The site on the anti-anti-sigma factor from Umezawaea poses a mixed chemical problem. Hydrophobic side chains lie among arginines and acidic residues, on a surface built from helices, strands and loops. A binder has to cover the nonpolar parts without stranding the charges or backbone groups beside them. The binder here is a 125-residue nanobody. All structures and binding outcomes are computed predictions, not measurements.

Target sequence: MTGPSLPLAPVGHALTIRVVRGRRSAIVRVDGEFGIDSAQRLGRELWDLCERFPFVVVDCEGLTFLGSAGLTVLLKVGIDARERRHELRFVITKPAVLAVLRVSKADTVLSVFSSMNDALAD

Starting nanobody: QVQLQESGGGLVQPGGSLRLSCAASGLTSSAYTIGWFRQAPGKEREFVAMIQWKDGITDYADSVKGRFTISRDNGKNTVYLQMDSLKPEDTAVYYCAARRGISVTGLHPNFVDSWGQGTQVTVSS

In silico complex, binder last:
Amino acid sequence: MTGPSLPLAPVGHALTIRVVRGRRSAIVRVDGEFGIDSAQRLGRELWDLCERFPFVVVDCEGLTFLGSAGLTVLLKVGIDARERRHELRFVITKPAVLAVLRVSKADTVLSVFSSMNDALAD
Amino acid sequence: QVQLQESGGGLVQPGGSLRLSCAASGLTSSAYTIGWFRQAPGKEREFVAMIQWKDGITDYADSVKGRFTISRDNGKNTVYLQMDSLKPEDTAVYYCAARRGISVTGLHPNFVDSWGQGTQVTVSS
């Protein structure tokens, strides 16, 4: 709910990104809304992580909004990861976010899982 | 790695039925979507049907809705495609496909992780 130092209008949660790095994997937790400004930041972060780790899981359980800009970034990163044979998996559970994926058929492109346990299963 | 082996193809008259089987080995979890594609001569592989291994959620191509039924037998690690009311346009090589993760709007051939060898289905009088 807080912007930098001068909030312009009430908005939902800004996107927060937390990364936990292991030896061969990274887990990225995202919370909040995935809008235009945060889309480029997450996309760059995911691209960098996929270059460094063979296995990246993005925990989107806290993702409350996925707009068209965010979707475009996720699709690009997902397609790039597939082409480079990097494992990039998404955990998405909120019905509103899943509905965006279904309407756009992004669920056929992105590797989406209903739980962290499923996403971490080999 | 997941390995897939199809069976049950053959020659059948229009209006007839066939059941295809896809035996899956190497499933390390329930987080797979398994399905069928088909390819007629000179055409691209097209989606036919899919089932989520864990939850049993299915989807079908419009051209086969109401005629084909996909199902699974968890005890045998096998997916079935029951094909009823077969038409000459159903003639194709049918491929089993597996992909990690969930999908509810079908499968895309460029994002399938494992393919079977294919089984021929011919619908002709």

Numbering runs sequentially along each chain and follows no antibody scheme. Each round edits the parent, the best design so far, and edited residues always belong to the binder.

At the start, most contacts come from CDR3. Binder I102 pairs backbone to backbone with target strand residue V112, binder F111 rests against target I79, R82 and V109, and binder D113 forms a salt bridge with that same arginine. CDR1 and CDR2 reach the area around target D118.

Round 1 makes N110->W in CDR3, where the asparagine only grazes target R82. With this edit, the binder is predicted to grip the target worse, and the parent stays. The variant cannot be placed with confidence, so no contacts are available to explain the loss.

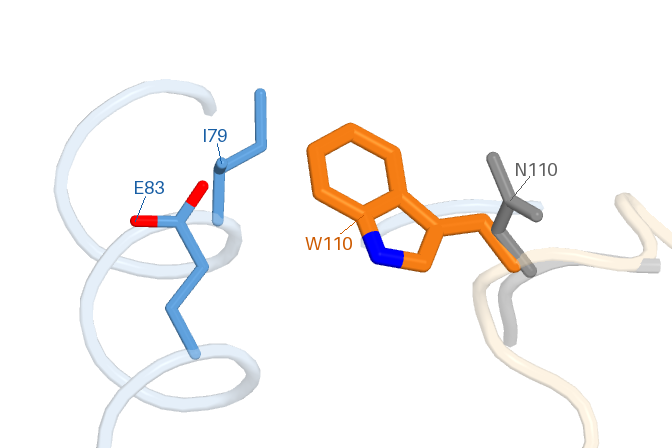
N110->W near target I79 and E83, with the old side chain gray, the new one orange and target residues blue. Each close-up shows one of several predicted models, with close polar atoms joined by dashes; some don't hold up in repeat predictions, and the text doesn't count them.

Round 2 makes G101->P at a CDR3 glycine in faint contact with target V112 and F113. If the binder acquires this proline, the complex is expected to be far less stable, and the edit is dropped. No reliable arrangement emerges. Proline restricts the backbone and lacks an amide hydrogen, which may upset the strand pairing next door at binder I102.

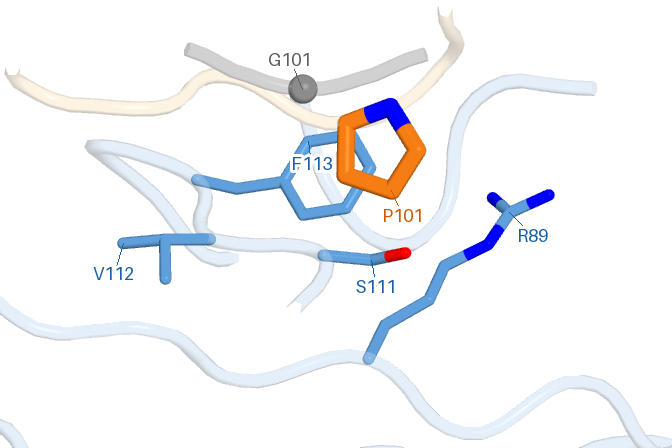
G101->P, laid onto the parent's pose, with target R89, S111, V112 and F113.

Round 3 makes F111->H, replacing the CDR3 ring that lies against target I79, R82 and V109. With histidine in place, modelled engagement is worse than the parent's, so phenylalanine stays. Histidine meets target R82 and T108 and hydrogen bonds to the T108 backbone, but leaves I79 and V109. Binder V104 gains contacts with target L101, R102 and D107, while binder D113 loses its salt bridge. A smaller, more polar ring probably suits this hydrophobic patch less well.

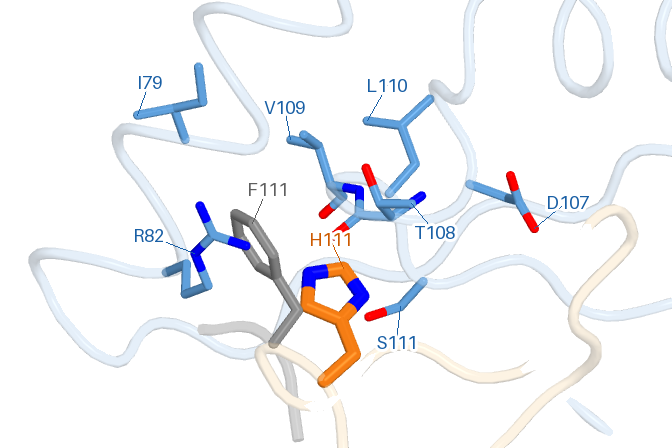
F111->H among target I79, R82, T108 and V109.

Round 4 makes R100->P + L107->G in CDR3. The arginine lies against target F113, close to the like charge of target R89, and the leucine skims target T108. With the pair, the predicted grip is far worse, and neither edit is kept. The complex has no dependable geometry. Stiffening one part of the loop while loosening another could distort it, but the two effects cannot be separated.

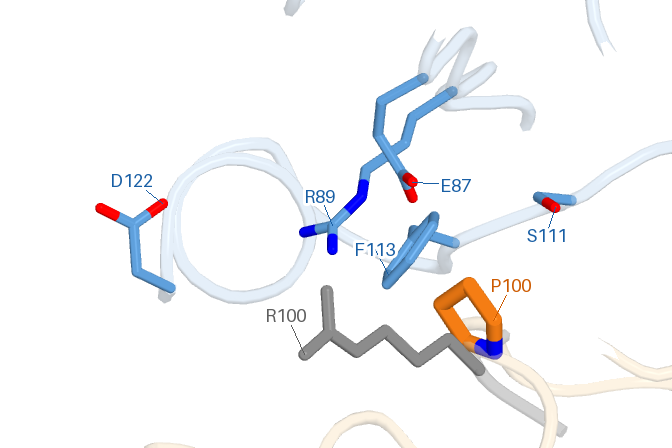
R100->P with target E87, R89, S111, F113 and D122.

Round 5 makes V112->L in the binder's CDR3, where the valine backbone hydrogen bonds to target R82. With leucine, the complex is predicted to be about as stable as before, and the parent is retained. That bond persists, and binder S103 gains one to the backbone of target D107. A contact made through the main chain is plausibly indifferent to a modest change of side chain.

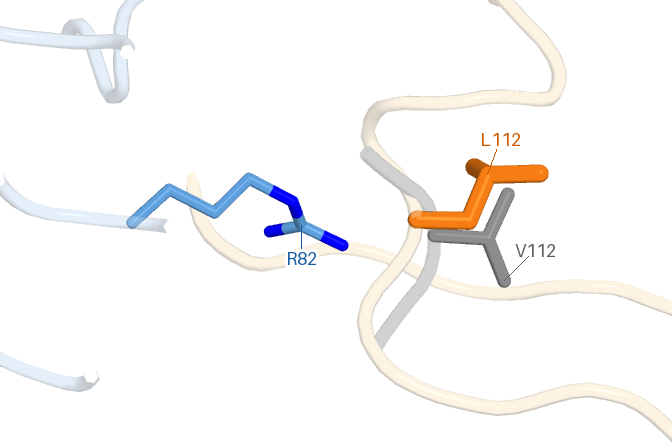
V112->L beside target R82.

Round 6 makes R99->K + S103->T in CDR3. The arginine hydrogen bonds to the backbone of target D107 and L110, while the serine only brushes target D107 and T108. With both edits in place, the target is predicted to be engaged better, and this variant becomes the parent. Lysine keeps the L110 bond, gives up the D107 bond and settles against T108. Threonine both leans on D107 and hydrogen bonds to it. Its added methyl group may help seat the hydroxyl, although either edit could account for the gain.

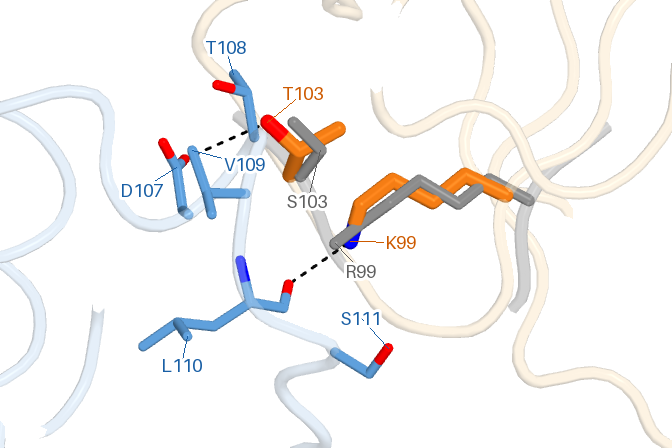
R99->K + S103->T along target D107 through S111.

Round 7 makes S29->A + S30->F in CDR1, where the serines lie at the edge of contact with target A121 and D118, respectively. With these edits, the modelled grip is about the same, and the parent stands. Neither new side chain holds a steady contact, which suggests that the added hydrophobic surface finds nothing to cover.

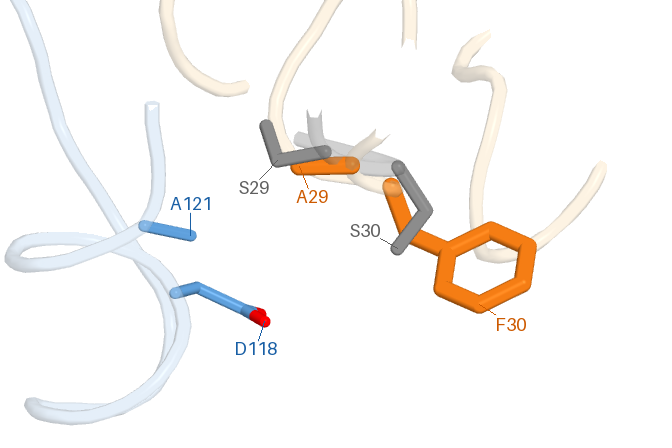
S29->A + S30->F near target D118 and A121.

Round 8 makes N110->W on the current parent, in which the asparagine backbone hydrogen bonds to target R82. If the binder takes on tryptophan, the complex is expected to be less stable, so asparagine remains. The backbone bond survives, and binder K99 gains a bond to the backbone of target D107. These contacts do not explain the loss, although the bulky ring has now fared worse in both backgrounds.

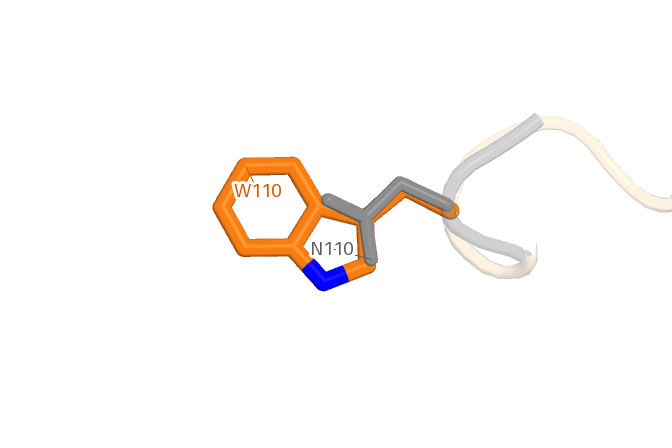
N110->W, with no target residue near enough to be drawn.

Round 9 makes K54->R in CDR2, where lysine forms a salt bridge with target D118. With arginine in place, computed engagement roughly matches that of the parent, which is kept. Arginine preserves the charge yet makes no lasting target contact. The bridge disappears at little apparent cost, so it is probably a minor part of the interface.

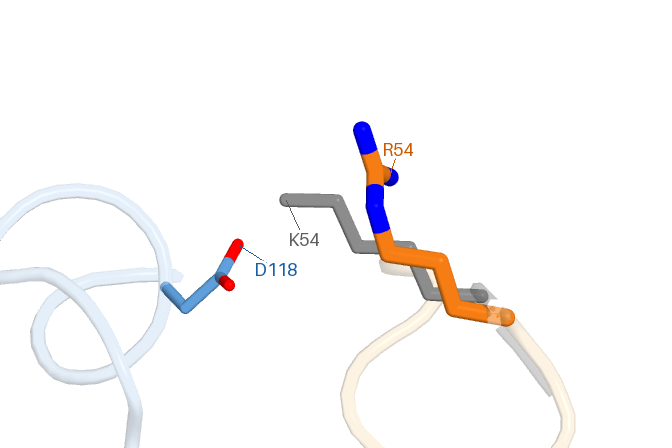
K54->R near target D118.

Round 10 makes G101->D at the glycine that sits lightly against target V112 and F113. With aspartate, the binder is predicted to grip far worse, and the edit is discarded. No trustworthy complex results. Since proline also fares badly, the simplest inference is that this position needs glycine's small size or backbone freedom, whatever further penalty a charge brings.

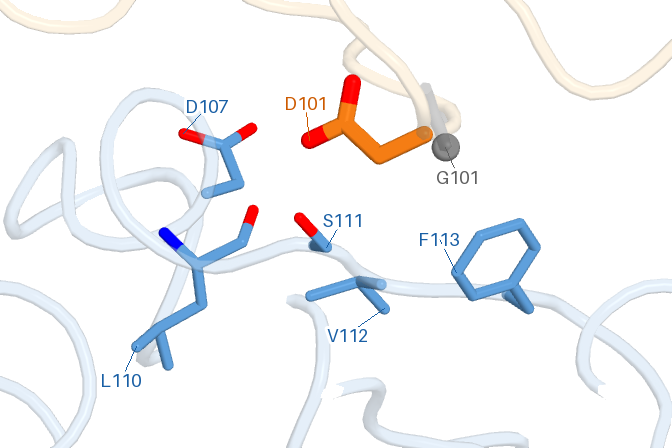
G101->D with target D107, L110, S111, V112 and F113.

Round 11 makes K54->W + F111->N. The lysine pairs with target D118, while the phenylalanine covers target I79, R82, T108 and V109 and bonds to R82 through its backbone. With both changes, the complex is expected to be far less stable, and the parent stays. The variant's placement is uncertain. Earlier single edits make loss of the phenyl ring the likelier cause, but a cost from tryptophan cannot be excluded.

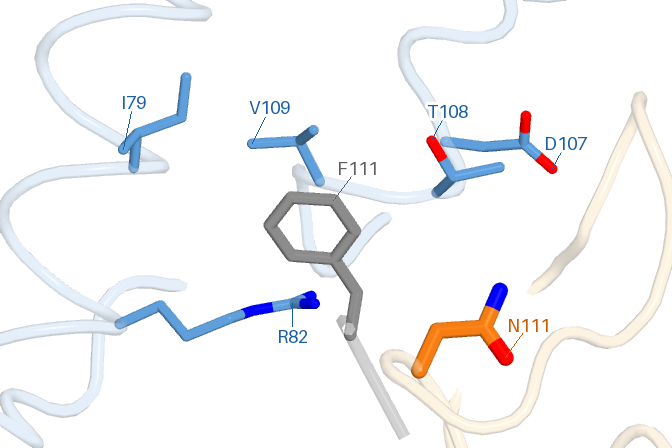
F111->N with target I79, R82, D107, T108 and V109.

Round 12 makes F111->Q alone, taking the same ring away from target I79, R82, T108 and V109. With glutamine in place, predicted engagement is worse than the parent's, and the edit is set aside. Glutamine touches T108 and hydrogen bonds to the backbone of target D107. Binder V104 and T105 gain contact with D107, and T105 also reaches target K105. However, binder K99 loses its bond to target L110, binder T103 no longer leans on D107, and the salt bridge from binder D113 breaks. As with histidine, a new polar bond seems a poor exchange for hydrophobic coverage.

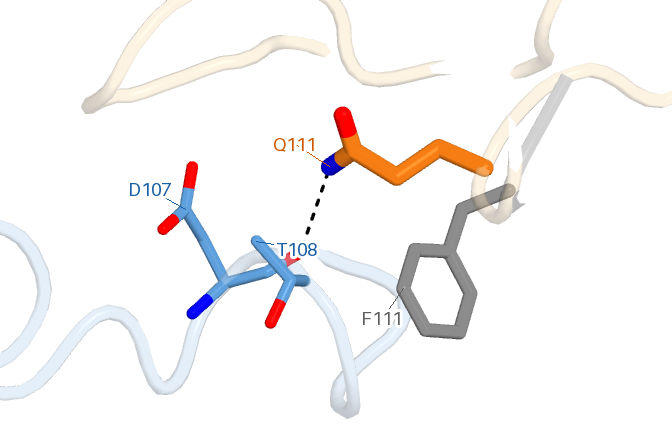
F111->Q, with the parent laid onto the new pose, beside target D107 and T108.

Round 13 makes H108->N in CDR3, where histidine has only glancing contact with target T108. With this edit, the binder is predicted to grip better, and the variant becomes the parent. Asparagine itself merely skims target T108 and V109. Binder T103 gains contact with T108, while binder I102 loses its packing against target V112, and binder T105 loses its contact with target R102 and a hydrogen bond to D107. The smaller residue may let the loop settle differently, but the contacts give no clear reason for the gain.

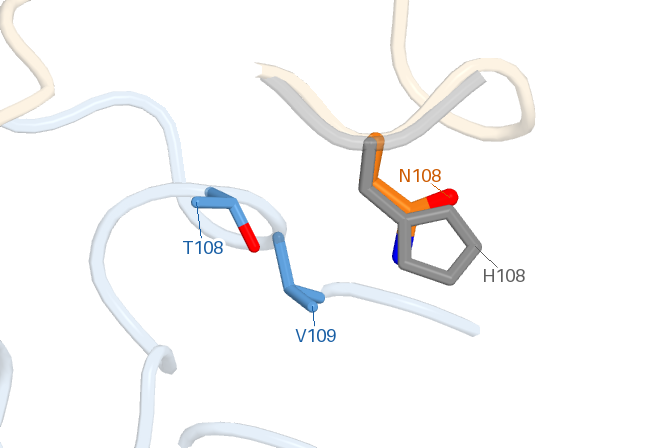
H108->N beside target T108 and V109.

Round 14 makes K99->N + G101->L. The lysine rests on target T108 and bonds to the target L110 backbone, and the glycine grazes target V112 and F113. If the binder acquires both, the complex is expected to be far less stable, so neither is carried forward. No secure pose is found. Crowding at binder position 101 would fit the other glycine replacements, though shortening the lysine may also contribute.

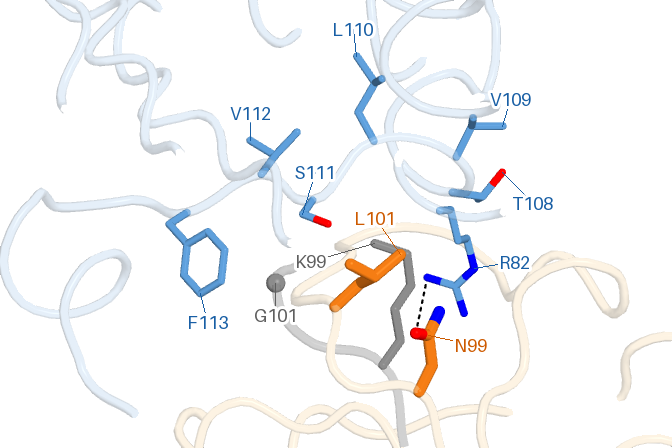
K99->N + G101->L with target R82 and T108 through F113.

Round 15 makes V104->Y in CDR3. The valine lies against target helix residue R102, and its backbone hydrogen bonds to target D107. With tyrosine in place, the target is modelled as better engaged, and this design becomes the parent. Both contacts persist, and binder I102 regains its packing against target V112. A broad aromatic face can lie along an arginine side chain more fully than valine can, which may explain the improvement.

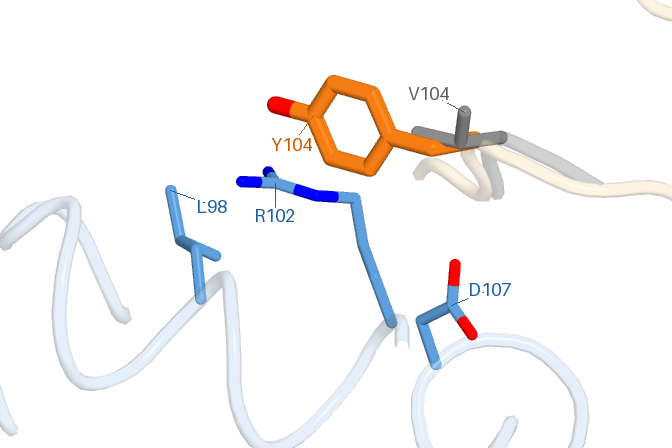
V104->Y with target L98, R102 and D107.

Round 16 makes S29->T in CDR1, where serine just reaches target A121. With threonine, the predicted grip is about the same, and serine is retained. The new side chain does sit against A121, but so small a contact at the rim probably adds little.

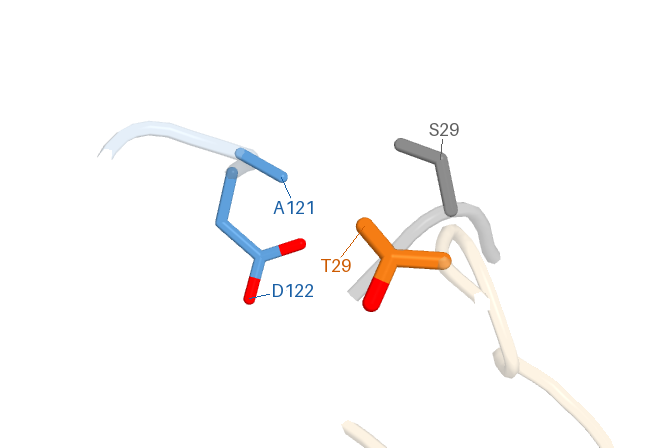
S29->T beside target A121 and D122.

Round 17 makes S30->T + G101->P. The serine has no persistent target contact, and the glycine lightly meets target V112 and F113. With this pair, the complex is expected to be far less stable, and the parent is unchanged. The variant has no reliable placement. Proline is the probable cause, since it produces a similarly large loss alone in round 2.

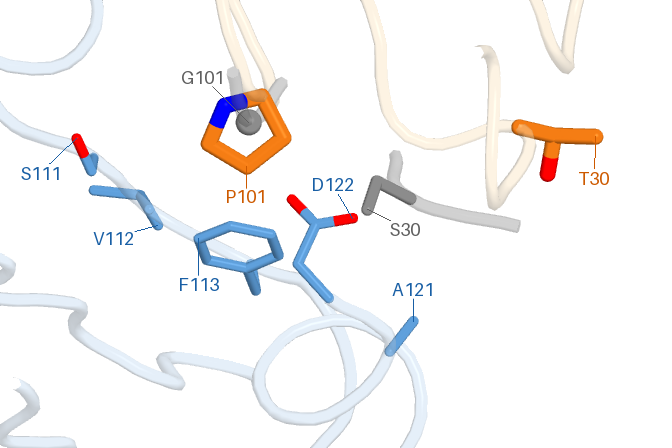
S30->T + G101->P with target S111, V112, F113, A121 and D122.

The best design overall carries R99->K + S103->T + V104->Y + H108->N. It is predicted to bind far better than the starting nanobody, and its interface is modelled with confidence.

Final nanobody: QVQLQESGGGLVQPGGSLRLSCAASGLTSSAYTIGWFRQAPGKEREFVAMIQWKDGITDYADSVKGRFTISRDNGKNTVYLQMDSLKPEDTAVYYCAAKRGITYTGLNPNFVDSWGQGTQVTVSS

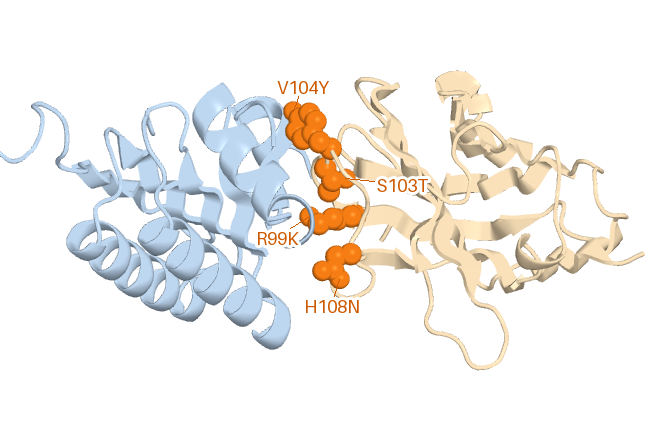
The whole final complex, with the target pale blue, the binder pale orange and the side chains that differ from the start as orange spheres.

For this target, the predictions favor an interface carried by CDR3. They call for glycine at binder position 101, beside the backbone pairing of I102 with target V112. They also favor a hydrophobic ring at binder 111 over target I79, R82 and V109, with R82 further held by binder D113 and the backbones of binder N110 and V112. Tyrosine is preferred to valine at binder 104, against target R102. Around target D107 and T108, the favored binder residues are lysine at 99 and threonine at 103, tested only together, and a small polar asparagine at 108.

The predictions disfavor replacing binder G101, polar side chains at 111, tryptophan at 110, and proline at 100 combined with glycine at 107. The edits tried at binder 29 and 30 offer no computed advantage, nor do the conservative swaps at 54 and 112.